# Fitting a nanobody to a LysR family regulator

How do you grip a surface where greasy side chains lie among charged ones? A binder has to cover the hydrocarbon without stranding polar groups away from water. Our target, a LysR family transcriptional regulator from Eubacteriales, poses that problem across several helices and loops.

Here is the target: MVKPMMTVDDVAEVLAYSKSHSYKIIERLNKELESKGYLTRPGMISRKYFYERTGLEMPPEEKGGTANEG

And here is the starting nanobody: QVQLVESGGGLVQPGGSLRLSCAASGSISGSIILGWYRQAPGKQRELVAHIFSGDFTFYADSVKGRFTISRDNAKNTVYLQMNSLKPEDTAVYYCNEYRRGSGSSSVYVSHLEESWGQGTQVTVSS

This is the structural model for those sequences.
Amino acid sequence: MVKPMMTVDDVAEVLAYSKSHSYKIIERLNKELESKGYLTRPGMISRKYFYERTGLEMPPEEKGGTANEG
Amino acid sequence: QVQLVESGGGLVQPGGSLRLSCAASGSISGSIILGWYRQAPGKQRELVAHIFSGDFTFYADSVKGRFTISRDNAKNTVYLQMNSLKPEDTAVYYCNEYRRGSGSSSVYVSHLEESWGQGTQVTVSS
């Protein structure tokens, strides 16, 4: 199961960034979302938005029946 | 395999500017992350800037406001505009690229295919 929100630690693991850099990435992405009218939370970022902006695909860790949806 | 070649390094006085270029041997349209790292003598290699496929950019604190990363997909080139250079910016600058390998579904940067250039020396002489 994947969570809809990513924490600073989650971002740090994905990007291999420091926690400080990861917080700043989240802050930058949240500012973009706020400019589009979304509510945001410090230190957390929408998983969907994070992967959309970074181009890193969401992991296919759910049940395997939907893996490799081109 | 994409090959990366940096250019534009050199010797510059403090307060000066340089523009680094990184020419790729193939298309960078498929690149997930393009970036610049640097390594000064006796120090660990450190991130300078990343540009992600969505054109989102990230900078290390030490260069924020002075350096600008950009890309030109038509020219298969990544740039680093360096302004207000300081002696502590002296380092070998490396271009790098991350892209998804064949059949991979991983989202972790450590699992992506990684390519590096050979580096270009930047020296800021006081």

Numbering is sequential along each chain. Every structure and every effect on binding here is computed, and none is measured. Each candidate is built on, and compared with, the best design so far, which we call the template.

## CDR2 and the helical face

We begin with F56→L/F58→H. The binder's F56 lies against target I25, R28, L29 and R53, and its F58 against target Y17, H21, K24 and I25. This candidate ranks higher and becomes the template. Leucine keeps the same partners, histidine gives up K24 but hydrogen-bonds to H21, and binder T57 gains a hydrogen bond to target R28. Better polar pairing may help, though we cannot credit either mutation alone.

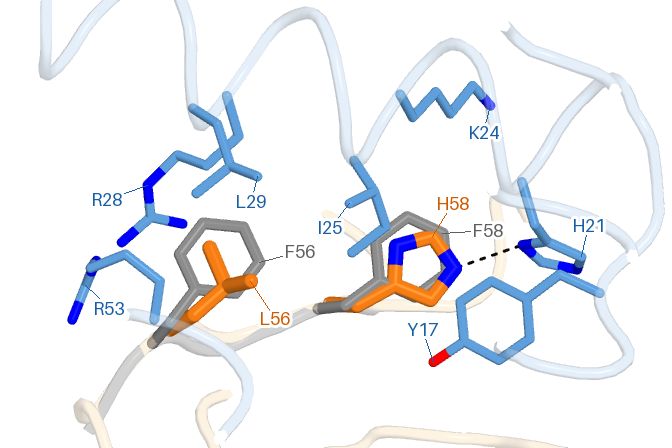
F56→L/F58→H, with old side chains gray, new ones orange, and target Y17, H21, K24, I25, R28, L29 and R53 blue. Here and below, any dashes link polar atoms that lie close in one sampled model; the text follows the consensus of the predictions, so the two can differ.

## Around target L15 and Y17

V109→D changes a CDR3 valine that touches target L15 and pairs its backbone with target V14. The candidate ranks far lower. Aspartate holds no lasting contact, probably because a charge is costly to bury beside leucine.

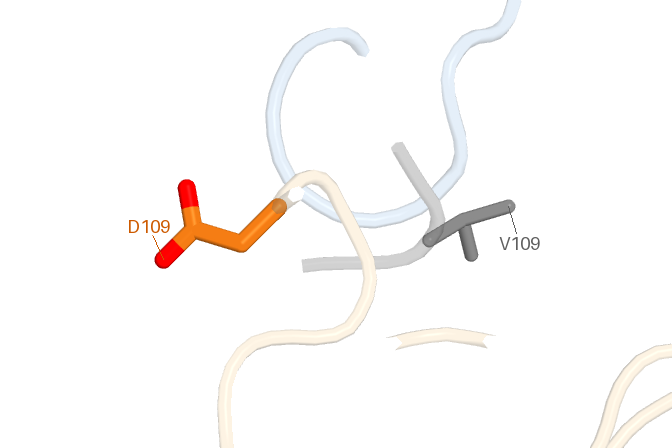
V109→D, with the old binder laid onto the new pose and no target residue near enough to draw.

Next comes F52→Q/R100→L. Binder F52 rests on target L15 and T54, while R100 only grazes target E57. The pair is predicted to be strongly deleterious. The nanobody can no longer be placed reliably, so contacts cannot tell us which mutation is responsible.

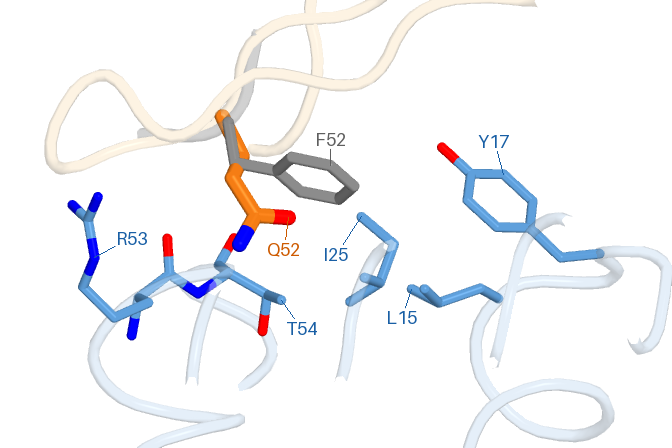
F52→Q laid onto the template's pose, with target L15, Y17, I25, R53 and T54.

F52→Y/H58→S alters that same ring and the histidine that meets target Y17, H21 and I25. Predicted binding is much weaker. Tyrosine keeps the old contacts and hydrogen-bonds to Y17, while serine bonds to H21 but loses the histidine's packing. Hydrogen bonds may be poor compensation for lost surface, although the two effects are entangled.

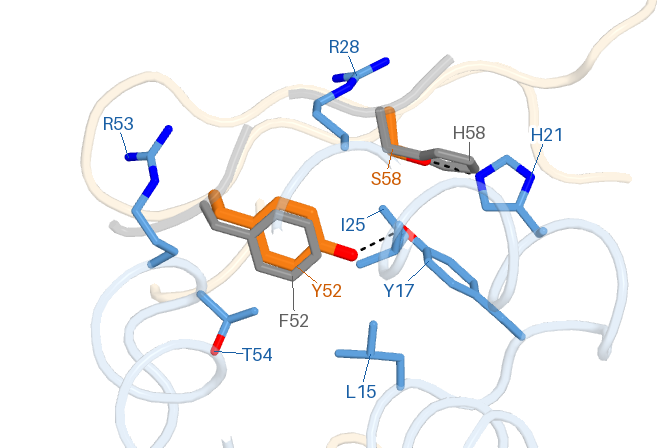
F52→Y/H58→S among target L15, Y17, H21, I25, R28, R53 and T54.

What about F52→W, which enlarges the ring lying on target L15 and T54? It is predicted to destabilize the complex greatly. Tryptophan keeps both partners and also reaches target Y17 and L56, so the contacts do not explain the loss. Perhaps the site accommodates that bulk only with strain.

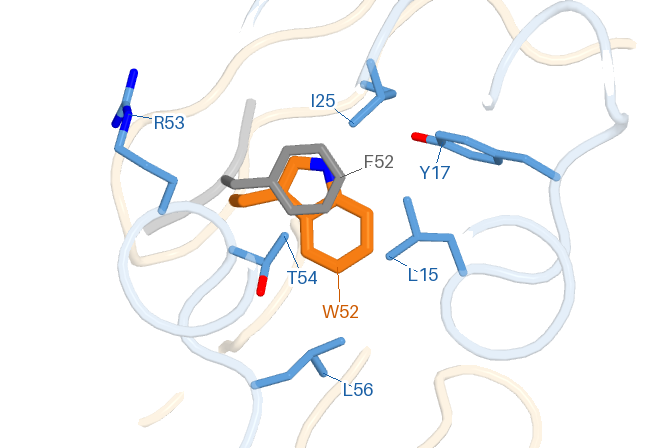
F52→W beside target L15, Y17, I25, R53, T54 and L56.

F52→L offers those same two target residues a smaller, branched hydrocarbon, and it ranks lower. Leucine keeps T54 but misses L15, suggesting that being hydrophobic is insufficient without the reach of the ring.

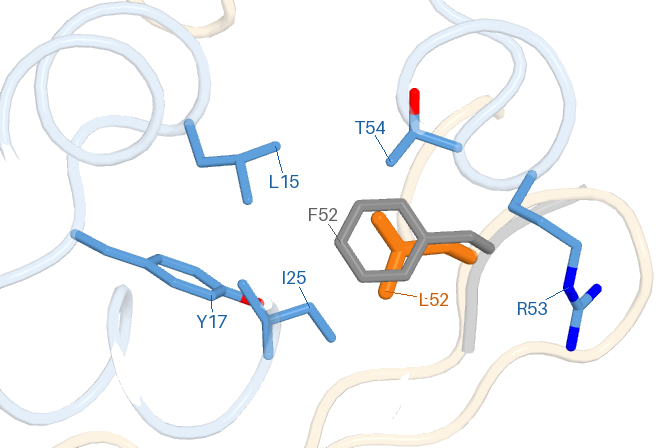
F52→L with target L15, Y17, I25, R53 and T54.

With H58→A, we remove the ring facing target Y17, H21 and I25. The mutation is predicted to be deleterious. Alanine touches only Y17, so the histidine's wider packing, its hydrogen bond to H21, or both probably matter.

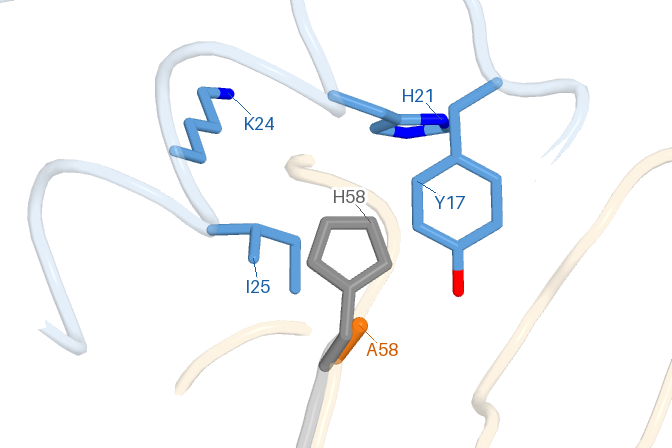
H58→A facing target Y17, H21, K24 and I25.

F52→Y/V109→L changes two neighbors of target L15 at once. This candidate is predicted to bind more weakly. Tyrosine trades L15 for target I25, while leucine keeps the valine's contacts and adds target A16. A shifted ring could be the cause, but neither mutation is tested alone.

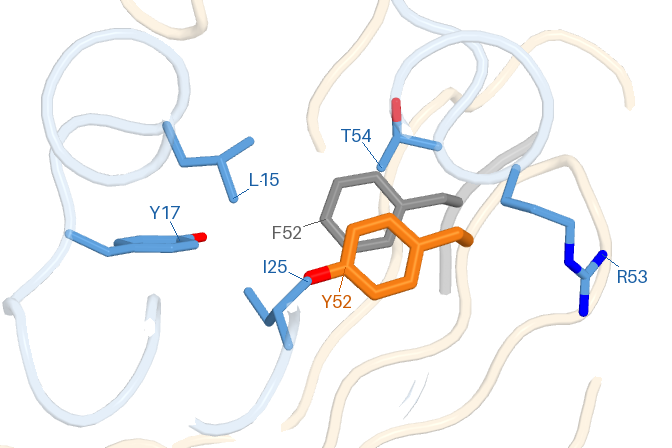
F52→Y near target L15, Y17, I25, R53 and T54.

Now consider H50→V/D55→Y. Binder H50 presses against target Y17 and hydrogen-bonds to it, and D55 just brushes target R53. The pair is predicted to be roughly neutral, and we keep the template. Both new residues make only glancing contact. Binder L56 gains a backbone hydrogen bond with R53 but leaves target I25, so gains and losses may cancel.

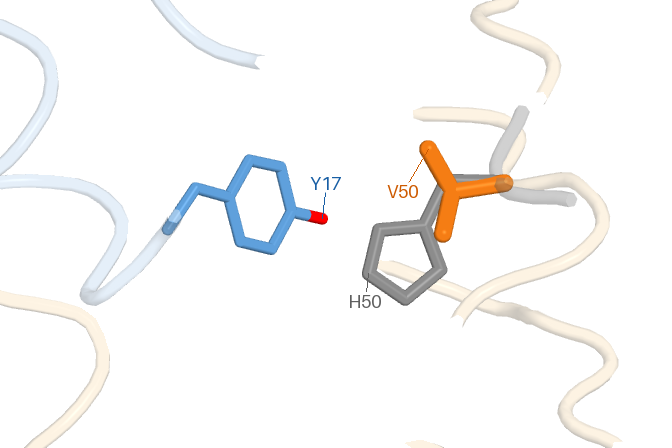
H50→V next to target Y17.

F52→S puts a small polar group in place of the ring on target L15 and T54. It ranks far lower. No dependable bound arrangement emerges, plausibly because serine leaves a nonpolar space unfilled.

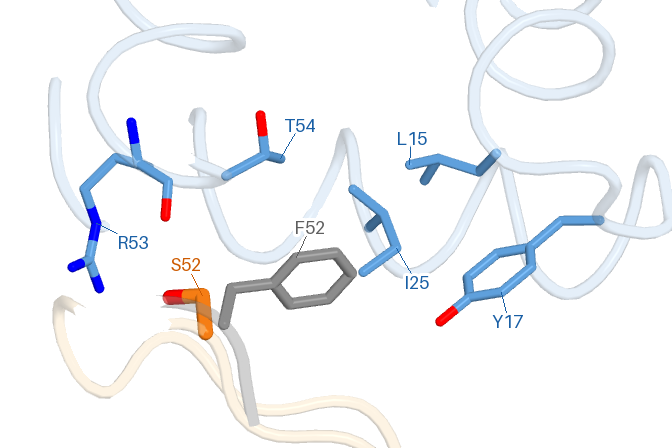
F52→S laid onto the template's pose, with target L15, Y17, I25, R53 and T54.

## Along CDR3

V107→Y replaces a valine lying along target L56, E57, M58 and P59. The candidate is predicted to bind more tightly, and we carry it forward. Tyrosine lets go of L56 and extends to target P60. Aromatic faces often sit well against proline rings, which may be the advantage here.

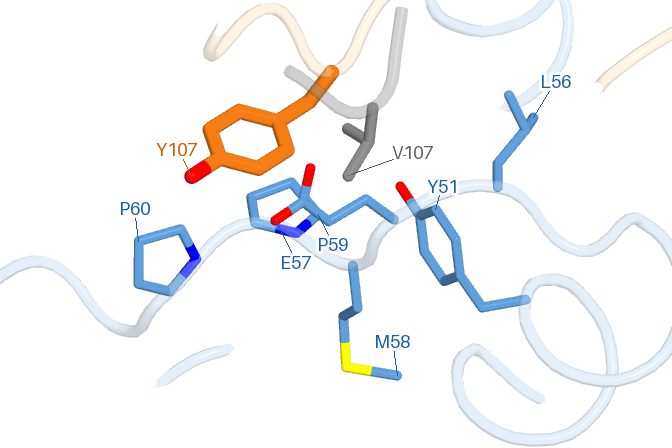
V107→Y alongside target Y51, L56, E57, M58, P59 and P60.

Next door, Y108→S removes a ring that contacts target E13 and V14. This is predicted to be beneficial, and serine joins the template. It touches only V14, while binder V109 gains target A16. A smaller side chain may let the loop settle closer.

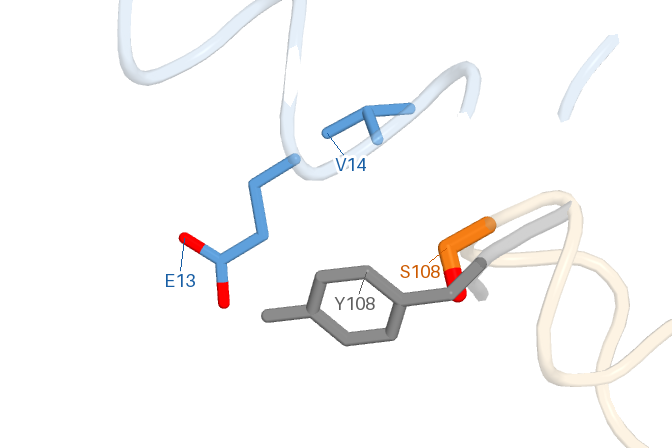
Y108→S with target E13 and V14.

## The CDR2 turn

D55→G strips away a side chain that scarcely meets target R53. The mutation is predicted to stabilize the complex, so it too is kept. Glycine itself makes little contact, and binder F52 loses a contact with target I25. However, backbone hydrogen bonds appear between binder G54 and target T54, and between binder L56 and target R53. Glycine's flexibility probably helps the turn line up with the target's main chain.

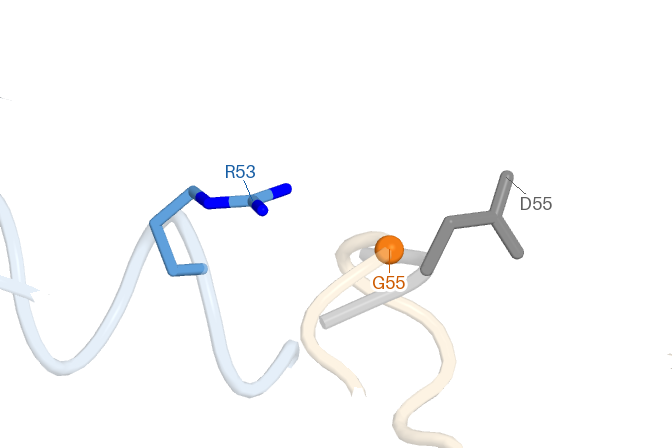
D55→G beside target R53.

L56→V shortens the binder leucine that covers target I25, R28, L29 and R53. It ranks about the same, and leucine stays. Valine exchanges I25 for target T54, while binder F52 picks up I25, which may make up the difference.

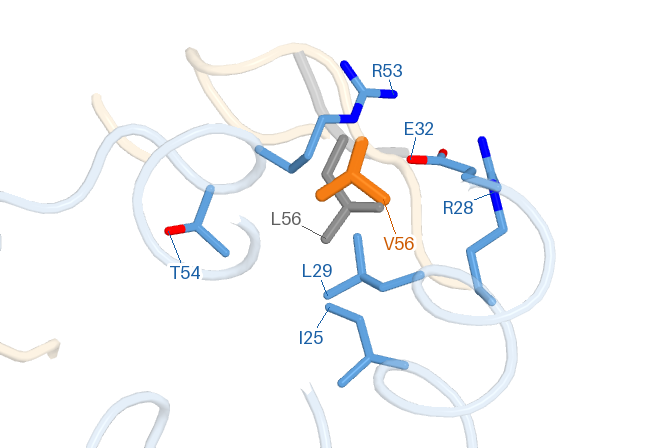
Binder L56→V among target I25, R28, L29, E32, R53 and T54.

G54→T adds a side chain where the binder's backbone hydrogen-bonds to target R53 and T54. Predicted binding hardly changes, so the template keeps glycine. Threonine leans on R53 and bonds to its backbone, but binder L56 loses its own backbone bond there. It looks like an even exchange.

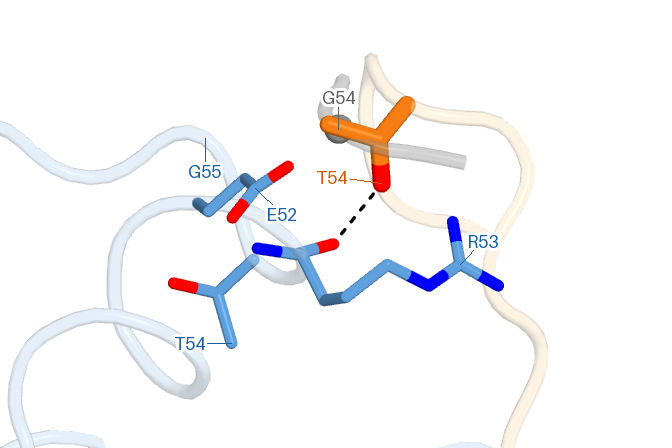
Binder G54→T near target E52, R53, T54 and G55.

## CDR3 at target V14 to A16

V109→N places a neutral amide where valine touches target L15 and A16 and pairs with the backbone of target V14. The candidate ranks lower. Asparagine preserves the pairing, still touches L15 and even hydrogen-bonds to its backbone, but loses A16. As with aspartate, the likely cost is taking a polar group out of water, and that cost should be smaller without a charge.

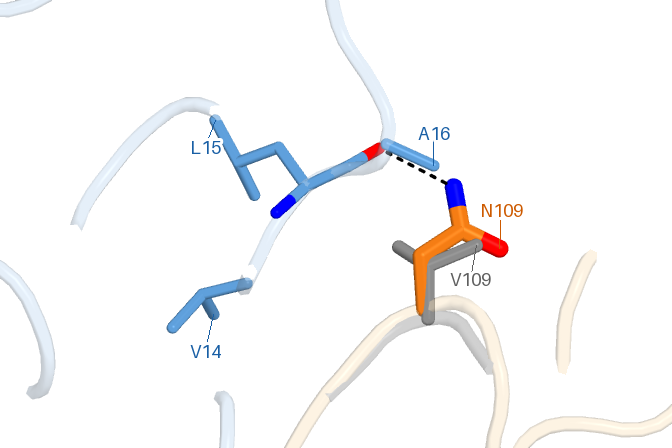
V109→N against target V14, L15 and A16.

## The whole interface

The best design carries D55→G/F56→L/F58→H/V107→Y/Y108→S. It ranks far higher than the start, and its interface is predicted with confidence.

Here is its sequence: QVQLVESGGGLVQPGGSLRLSCAASGSISGSIILGWYRQAPGKQRELVAHIFSGGLTHYADSVKGRFTISRDNAKNTVYLQMNSLKPEDTAVYYCNEYRRGSGSSSYSVSHLEESWGQGTQVTVSS

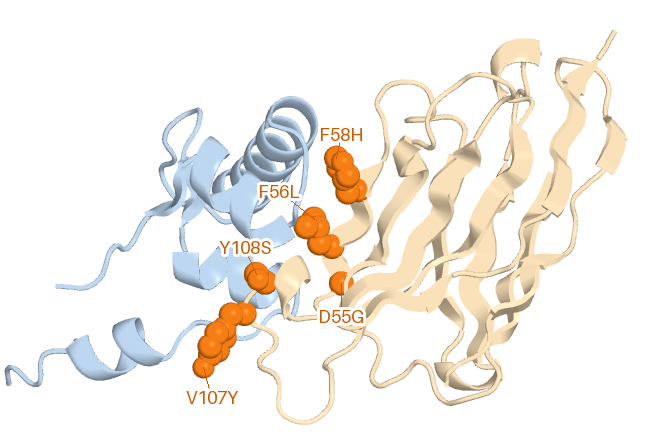
The final complex, with the target pale blue, the binder pale orange, and side chains that differ from the start as orange spheres.

So what does this target want? The predictions favor a nonpolar center, with binder F52 and V109 both meeting target L15. At 52 they prefer phenylalanine, since every candidate with a larger, smaller or more polar residue there ranks lower. At 109 they favor a hydrophobic side chain, with the backbone paired to target V14.

Around that center, they favor histidine at binder position 58 for packing and a hydrogen bond to target H21, tyrosine at 107 against the target's prolines, a small serine at 108, and glycine at 55 for backbone pairing. Binder position 56 accepts leucine or valine, and 54 accepts glycine or threonine.

They argue against replacing binder F52, putting polarity or especially negative charge at 109, and trimming away the ring at 58. They also warn against judging a mutation by added contacts alone, because a residue can touch more of the target and still be predicted to bind more weakly.